The target is thiamine diphosphokinase from Coriobacteriia.

Target sequence: MRRAALVGAVDFNADHYAKQDIHCTIAVDGGYAQLERAGIKPDIALGDFDSLGYVPTLGSTRVFPPIKDETDMELACRAAREEGCDELLLYGCLSRRLDHTIANLQLLAGLASFGVRAFGIGDTFAITALSAQGVRRIDFEAFDPTPLDEGSYGRCISVFACGGPADCVTEQGLAYTLEHEPLRNDISRGVSNEFTGTEASVLVESGSLLVCFPLGAWEHIKR

Starting minibinder sequence: GMTRKEKVVEYLKGQSPKFNGLLEVLEENPENGYSKEFLLKAFRFMTLDEKRIEDFEEFLDEVYG

Predicted complex (target, then binder):
């Protein structure tokens, strides 16, 4: 399994990044400055650097201009796939601008439906998409959830139907169990669930989901 | 003859391992579960090679009539 880090312009979690085995690091727009401040040399840089009056001069870093009708984060996903990366970690793209955050969540959902596993990584949370047609489940090992109590999310794992209703959802090993039940996207049912410390899973067999969980649970995802 | 799904699966197997996620998606779903538009969009997210994308679109045009 080869992992890519795609780093945008806002709130980059460099500590999480440093703990990962990253095959390819891609700077997206102002994400270049974030990586530079962290002492990280990207393999690829994407953006309109000529318009910004700044041209990356980092030796082996490959620089790509924008493409019409695509966001730079979309282009970064394509570049990561061309580099042979199987799992995409999107950093620096889920804060400050709500409209950009929504667009990146839509990107996660699209990638899941194409069979590409991707995660958005924030300061204290991670978010992923599941699609019945593609990446349809996420599983967690048993782990002690007590350290999560110090974080802003506590033990909370939140599950949202996206793009429409999710008609067949299973949530197991969490405080509340669903077994092949619908999850509506217009009410709060199933939004907040909790890690109990046992093995846990979320599975969608009809529709699509967004799953948000505390970053402390990251290392316990089954691979 | 080969079905539409079988033709697409064979084409993707001839490409590279980066399309394995899409192959799994196709294998887990019924014959008529995917539009030409979906397949082209998914393929576009697997590569930067515009010529390869154009060739795949041409292939899909033949398969979907």
């Amino acid at each position: 399994m080869r992992r890519a880090a795609l780093v945008g312009a806002v709130d980059f979690n460099a500590d999480h990044y440093a703990k990962q085995d990253i095959h390819c690091t891609i700077a997206v727009d102002g994400g270049y400055a974030q990586l530079e401040r962290a002492g990280i040399k990207p393999d690829i840089a994407l953006g309109d650097f000529d318009s910004l009056g700044y041209v990356p001069t980092l030796g082996s870093t490959r620089v790509f201009p924008p493409i019409k009708d695509e966001t730079d984060m979309e282009l970064a996903c394509r570049a990561a796939r061309e580099e042979g990366c199987d799992e995409l970690l999107l950093y620096g793209c889920l804060s400050r601008r709500l409209d950009h955050t929504i667009a990146n969540l839509q990107l996660l959902a699209g990638l899941a439906s194409f069979g590409v596993r991707a995660f958005g990584i924030g300061d204290t949370f991670a978010i992923t998409a599941l699609s019945a047609q593609g990446v349809r489940r996420i599983d967690f090992e048993a782990f002690d959830p007590t350290p999560l109590d110090e974080g802003s999310y506590g033990r909370c794992i939140s599950v949202f139907a996206c793009g429409g209703p999710a008609d067949c959802v299973t949530e197991q090993g969490l405080a509340y169990t669903l077994e092949h039940e619908p999850l509506r996207n217009d009410i709060s049912r199933g939004v907040s669930n909790e890690f109990t410390g046992t093995e846990a899973s979320v599975l969608v067999e009809s529709g699509s989901l967004l799953v948000c969980f505390p970053l402390g649970a990251w290392e316990h995802i089954k691979r | 003859g080969m079905t539409r799904k079988e033709k697409v699966v064979e084409y993707l197997k001839g490409q590279s391992p980066k399309f394995n996620g899409l192959l799994e998606v196709l294998e887990e779903n019924p014959e008529n579960g995917y539009s030409k538009e979906f397949l082209l969009k998914a393929f576009r997210f697997m590569t930067l090679d515009e010529k390869r994308i154009e060739d795949f679109e041409e292939f899909l045009d033949e398969v979907y009539g």

All structures and binding outcomes described here are computed, and none has been measured.

## Variant 1: Y34L

The starting design is the first reference. Y34L replaces a binder loop tyrosine that only grazes target Q133. The predicted affinity conferred by Y34L exceeds that of the reference, and the mutation is carried forward.

Leucine makes equally marginal contact, while packing against Q133 passes from binder V25 to N29. The benefit may therefore be indirect, arising from how the loop settles.

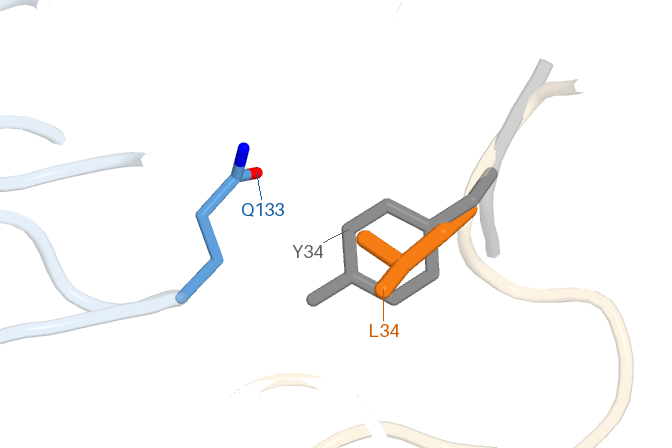
Y34L beside target Q133, with the old side chain in gray, the new one in orange and target residues in blue. The close-ups each come from a single predicted structure, whose polar contacts are dashed; the text counts only contacts that most of the models share.

## Variant 2: G21P

G21P alters a glycine in binder helix 2 that lies just within reach of target F114 and G115. With this mutation, the binder is expected to bind far better, and Y34L/G21P becomes the reference.

The proline ring rests against target R81 and G115, and binder E28 gains a salt bridge to target R136. Proline probably helps by supplying a packing surface that glycine lacks, and perhaps by restricting the backbone.

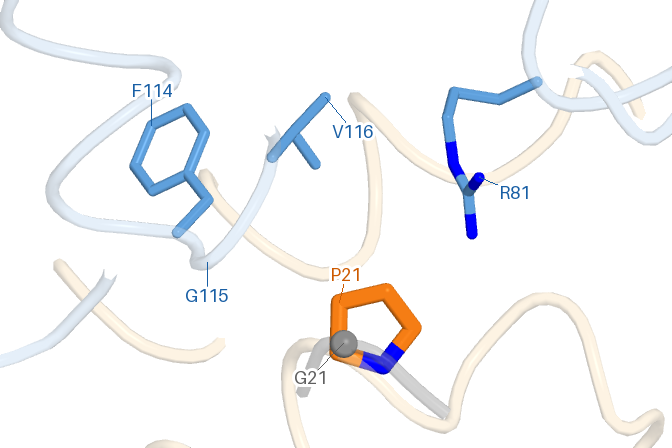
G21P with target R81, F114, G115 and V116.

## Variant 3: P17S

P17S removes a proline in binder helix 2 that has no lasting contact with the target. Predicted binding stays put, and the reference is unchanged. Serine also remains clear of the target, which likely explains the tolerance.

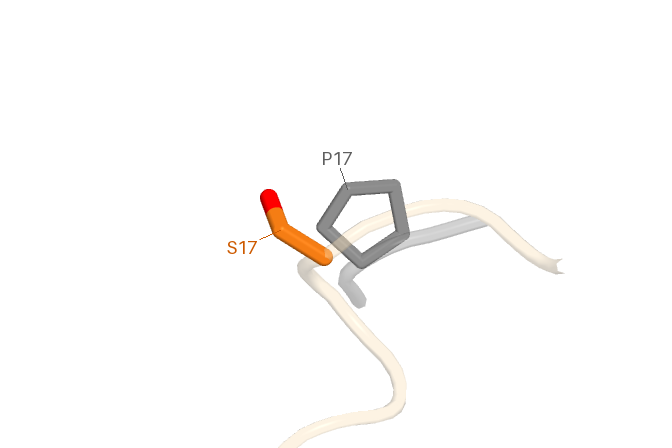
P17S, with no target residue near enough to draw.

## Variant 4: M46R

M46R changes a methionine in binder helix 3 that lies against target R81, F114 and V116. As modelled, the binder greatly underperforms the reference, so M46 stays.

No reliable bound arrangement emerges, leaving the new contacts unknown. A positive charge is plausibly ill suited to a site formed by two hydrophobic side chains and another arginine.

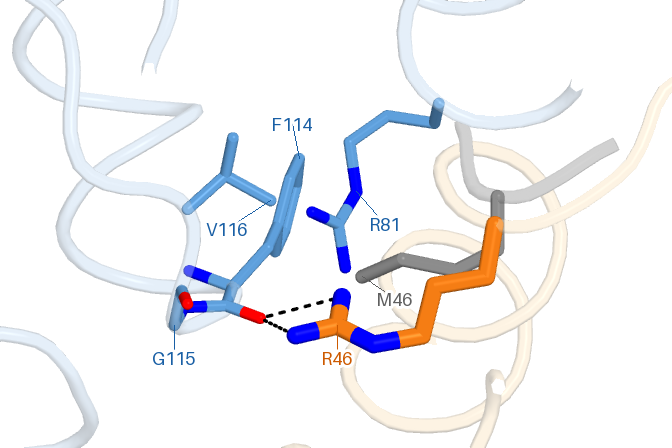
M46R with target R81, F114, G115 and V116.

## Variant 5: P30V

P30V exchanges a binder loop proline that makes no persistent target contact. By the model's reckoning, this variant is about as good a binder as the reference, which is retained. Valine does not engage the target either, and the loop appears not to depend on proline's rigidity.

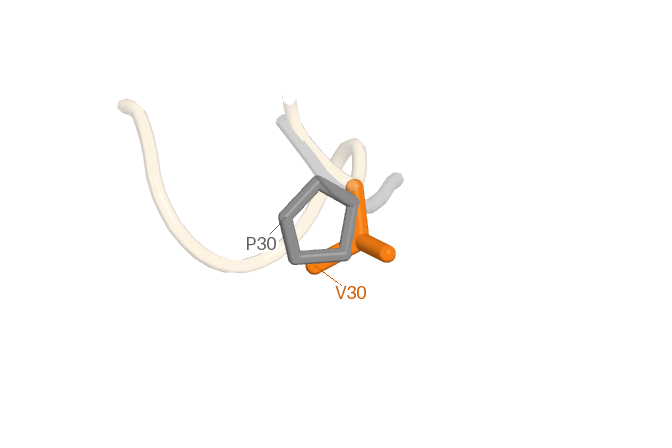
P30V, with no target residue within drawing range.

## Variant 6: F38L

F38L removes an aromatic ring in binder helix 3 that spans target S113, F114 and Q133. Computed binding falls far below that of the reference, and F38 is kept.

Leucine reaches only F114. Hydrophobicity alone thus seems insufficient here, with the broad ring needed to cover the neighbouring target residues as well.

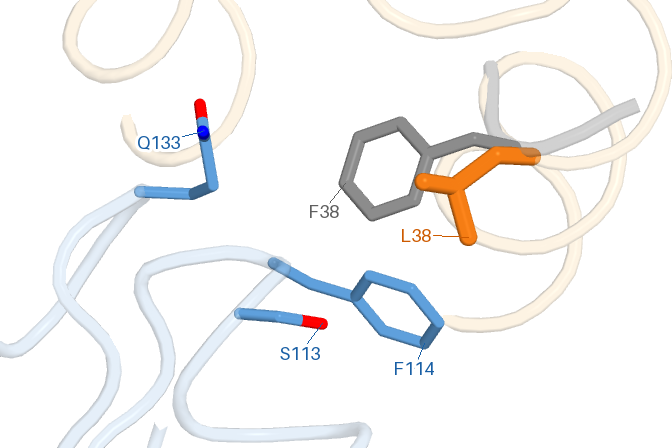
F38L with target S113, F114 and Q133.

## Variant 7: L34P/L48R/E50R

In the reference, binder L34 skims target Q133, and binder E50 forms a salt bridge with target R78. Binder loop residue L48 nestles against target R78, A79 and E82, its backbone hydrogen bonded to E82. The predicted affinity conferred by L34P/L48R/E50R trails that of the reference by a wide margin, and the set is dropped.

The variant cannot be placed with confidence. Two new arginines near target R78 could turn attraction into repulsion, although their effects cannot be separated from the proline's.

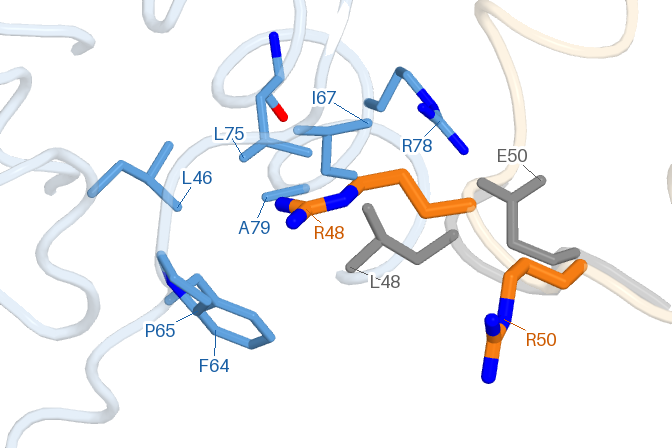
L48R and E50R overlaid on the reference pose, with target residues including F64, L75, R78 and A79.

## Variant 8: L22A/F38M/I53K

Binder L22 and I53 lightly brush target F114 and R78, respectively, while binder F38 covers target S113, F114 and Q133. If L22A/F38M/I53K is made, the binder is predicted to bind far worse, so the reference stands.

The complex is too uncertain to assign contacts. Loss of the aromatic ring would fit the F38L result, but L22A and I53K might also disrupt packing within the binder.

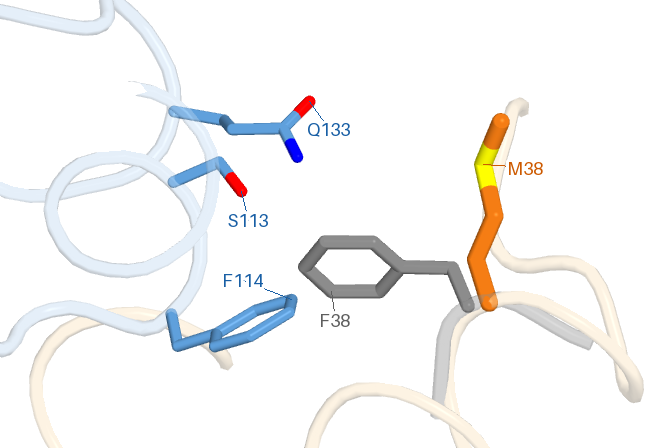
F38M overlaid on the reference pose, with target S113, F114 and Q133.

## Variant 9: M46E/T47N/E50L

M46E/T47N/E50L alters three binder contacts: the packing of M46 against target R81, F114 and V116, the hydrogen bonds from T47 to target R78 and E82, and the salt bridge from E50 to R78. Predicted binding goes down sharply, and none of the mutations is kept.

No dependable pose is obtained. As with M46R, charge at a largely hydrophobic site may be costly, and leucine cannot preserve the salt bridge, but the individual contributions are unresolved.

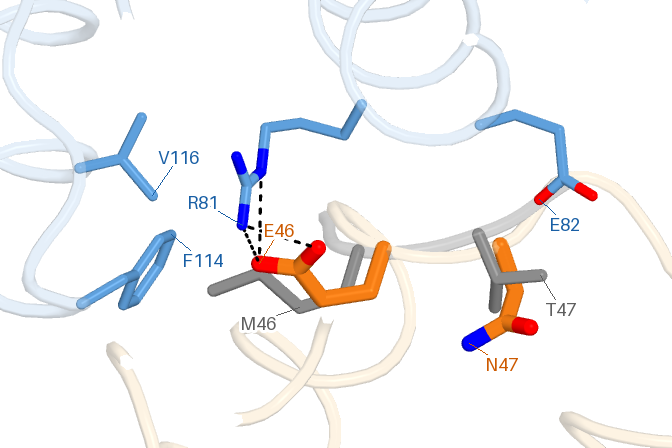
M46E and T47N with target R81, E82, F114 and V116.

## Variant 10: L26V/E28N/F45M

Binder L26 has no stable target contact, E28 pairs with target R136, and F45 in helix 3 sits among target E74, C77, L107, L111 and F114. Assessed computationally, the L26V/E28N/F45M binder outperforms the reference, and all three mutations join Y34L/G21P in the new reference.

M45 retains contact with target C77, L111 and F114, while V26 and N28 make no steady contacts. The backbone of binder G33 gains a hydrogen bond to target Q133, and binder P21 loses its packing against target R81. A flexible methionine may fit this hydrophobic site more comfortably, but the contacts do not clearly explain the gain, and no single mutation can be credited.

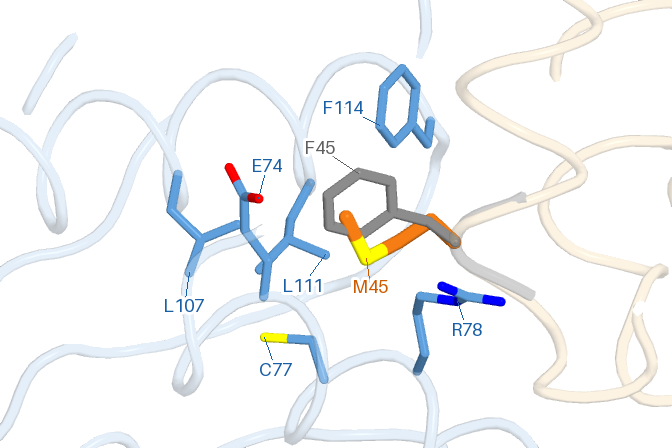
F45M with target E74, C77, R78, L107, L111 and F114.

## Variant 11: K18D/K41F/A42I

Binder K18 makes a salt bridge with target E82 and a backbone hydrogen bond to target R81, while binder K41 and A42 both lean on target F114. In the model's estimation, K18D/K41F/A42I is a much weaker binder than the reference, and it is set aside.

Its placement on the target is uncertain. Aspartate could repel E82, and the bulkier side chains could crowd F114, but this variant does not distinguish these possibilities.

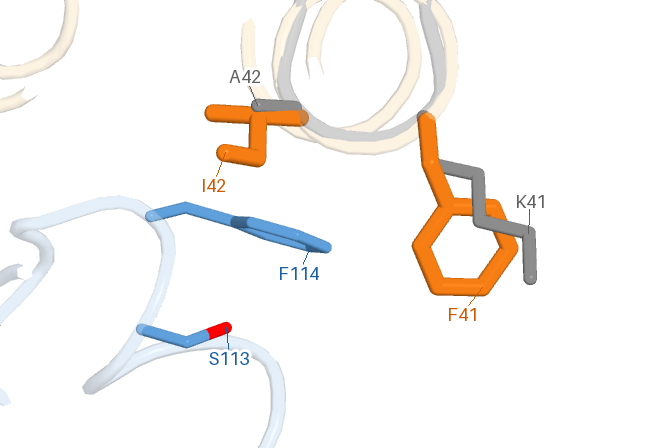
K41F and A42I overlaid on the reference pose, with target S113 and F114.

## Variant 12: L48W

L48W enlarges the binder loop leucine, which in the current reference touches target F64, R78, A79 and E82. Modelled binding is down relative to the reference, so leucine is retained.

Tryptophan preserves these contacts and the backbone hydrogen bond to E82, and also reaches target L46 and L75. The added contacts do not account for the decline, although the large, rigid ring may be awkward to accommodate.

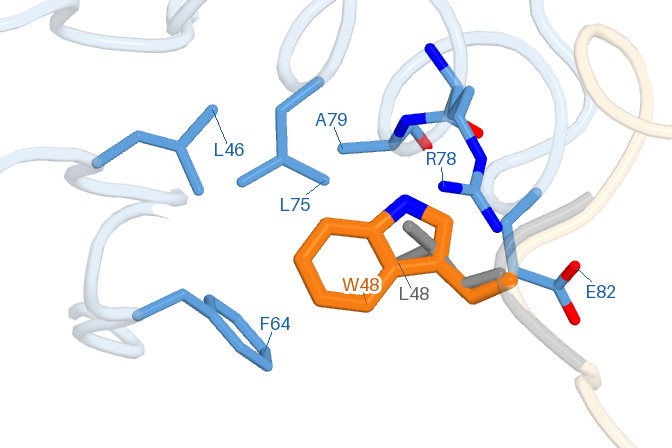
L48W with target L46, F64, L75, R78, A79 and E82.

## Variant 13: P21S/G33Y/K41L

Binder P21 rests on target G115, G33 hydrogen bonds through its backbone to target Q133, and K41 lies along target F114. The affinity predicted for P21S/G33Y/K41L falls far short of that of the reference, and the mutations are discarded.

Each new residue keeps the corresponding contact, and S21 adds a hydrogen bond to target R81. However, binder F38 no longer packs against target Q133, nor binder M45 against target C77. This suggests that helix 3 is seated less well, though the responsible mutation is unknown.

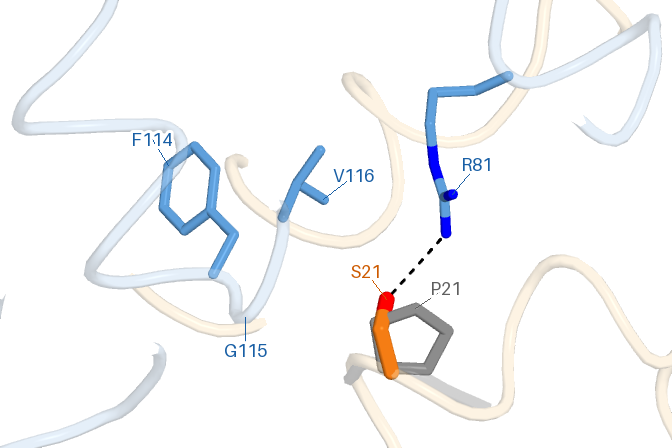
P21S with target R81, F114, G115 and V116.

## Variant 14: L48F

L48F puts an aromatic ring in place of the binder leucine that contacts target F64, R78, A79 and E82. With this change the binder is expected to bind worse than the reference, and L48 remains.

Phenylalanine packs against target L75, R78 and A79 and keeps the backbone hydrogen bond, but loses packing with F64 and E82. Binder R44 also stops packing against R78. Together with L48W, this suggests that a compact aliphatic side chain fits better than an aromatic one.

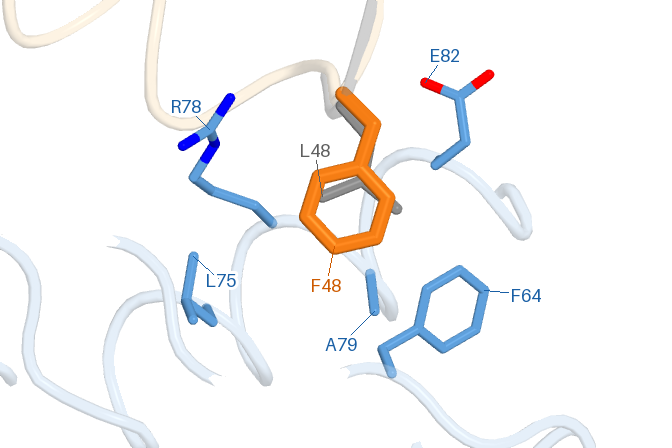
L48F with target F64, L75, R78, A79 and E82.

## Variant 15: A42W

A42W replaces the small alanine in binder helix 3 that sits directly against target F114. In the computed assessment, the binder underperforms the reference by a large margin, and the mutation is not adopted.

The model finds no convincing bound position. A space suited to a methyl group probably cannot admit an indole ring without pushing the helix away from the target.

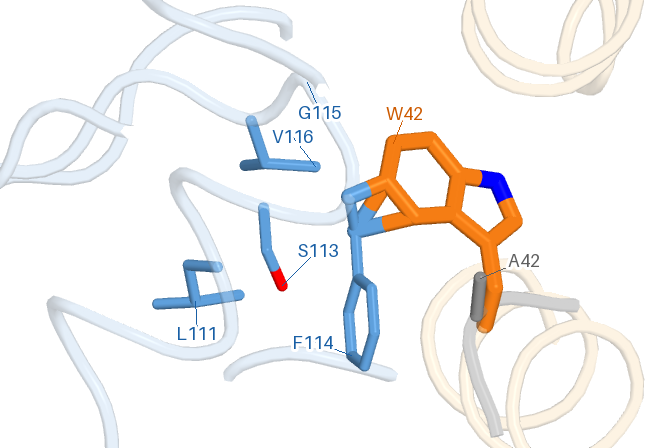
A42W with target L111, S113, F114, G115 and V116.

## The resulting design and the target's preferences

The best design overall is variant 10, carrying G21P/L26V/E28N/Y34L/F45M. It is predicted to bind far better than the starting design, and its interface is modelled with confidence.

Final sequence: GMTRKEKVVEYLKGQSPKFNPLLEVVENNPENGLSKEFLLKAFRMMTLDEKRIEDFEEFLDEVYG

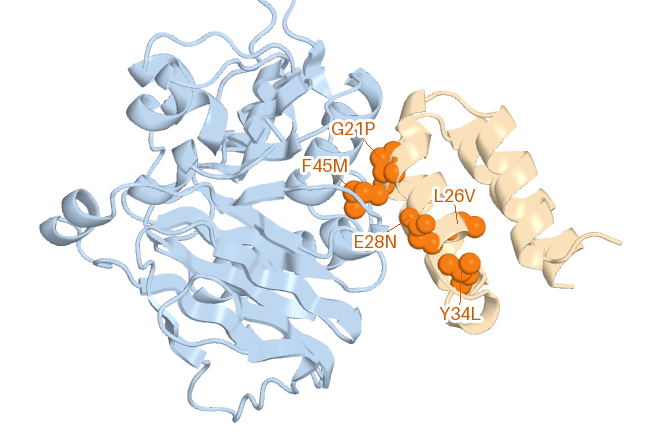
The final complex, with the target in pale blue, the binder in pale orange and side chains that differ from the start as orange spheres.

The predictions favor a closely fitted hydrophobic face on binder helix 3, arranged around target F114. It comprises an aromatic F38, a small A42 and uncharged methionines at 45 and 46, with K41 alongside, although M45 is supported only in combination with L26V/E28N. At the edges, proline is preferred to glycine at binder position 21, beside target G115, and leucine to tyrosine at position 34, near target Q133.

Around target R78, R81 and E82, the favored design offers complementary polar groups. Binder K18 pairs with E82, binder E50 pairs with R78, and binder T47 hydrogen bonds to both, though none of these positions is varied alone. Leucine at binder position 48 suits the adjacent surface better than either aromatic tried.

The predictions argue against arginine at binder position 46, loss of the ring at 38, great bulk at 42, aromatics at 48 and, less certainly, charge reversal at 18 or 50. Positions 17 and 30, which make no steady contact, tolerate the substitutions examined. Overall, matching the target's shape and charge appears to matter more than adding contacts.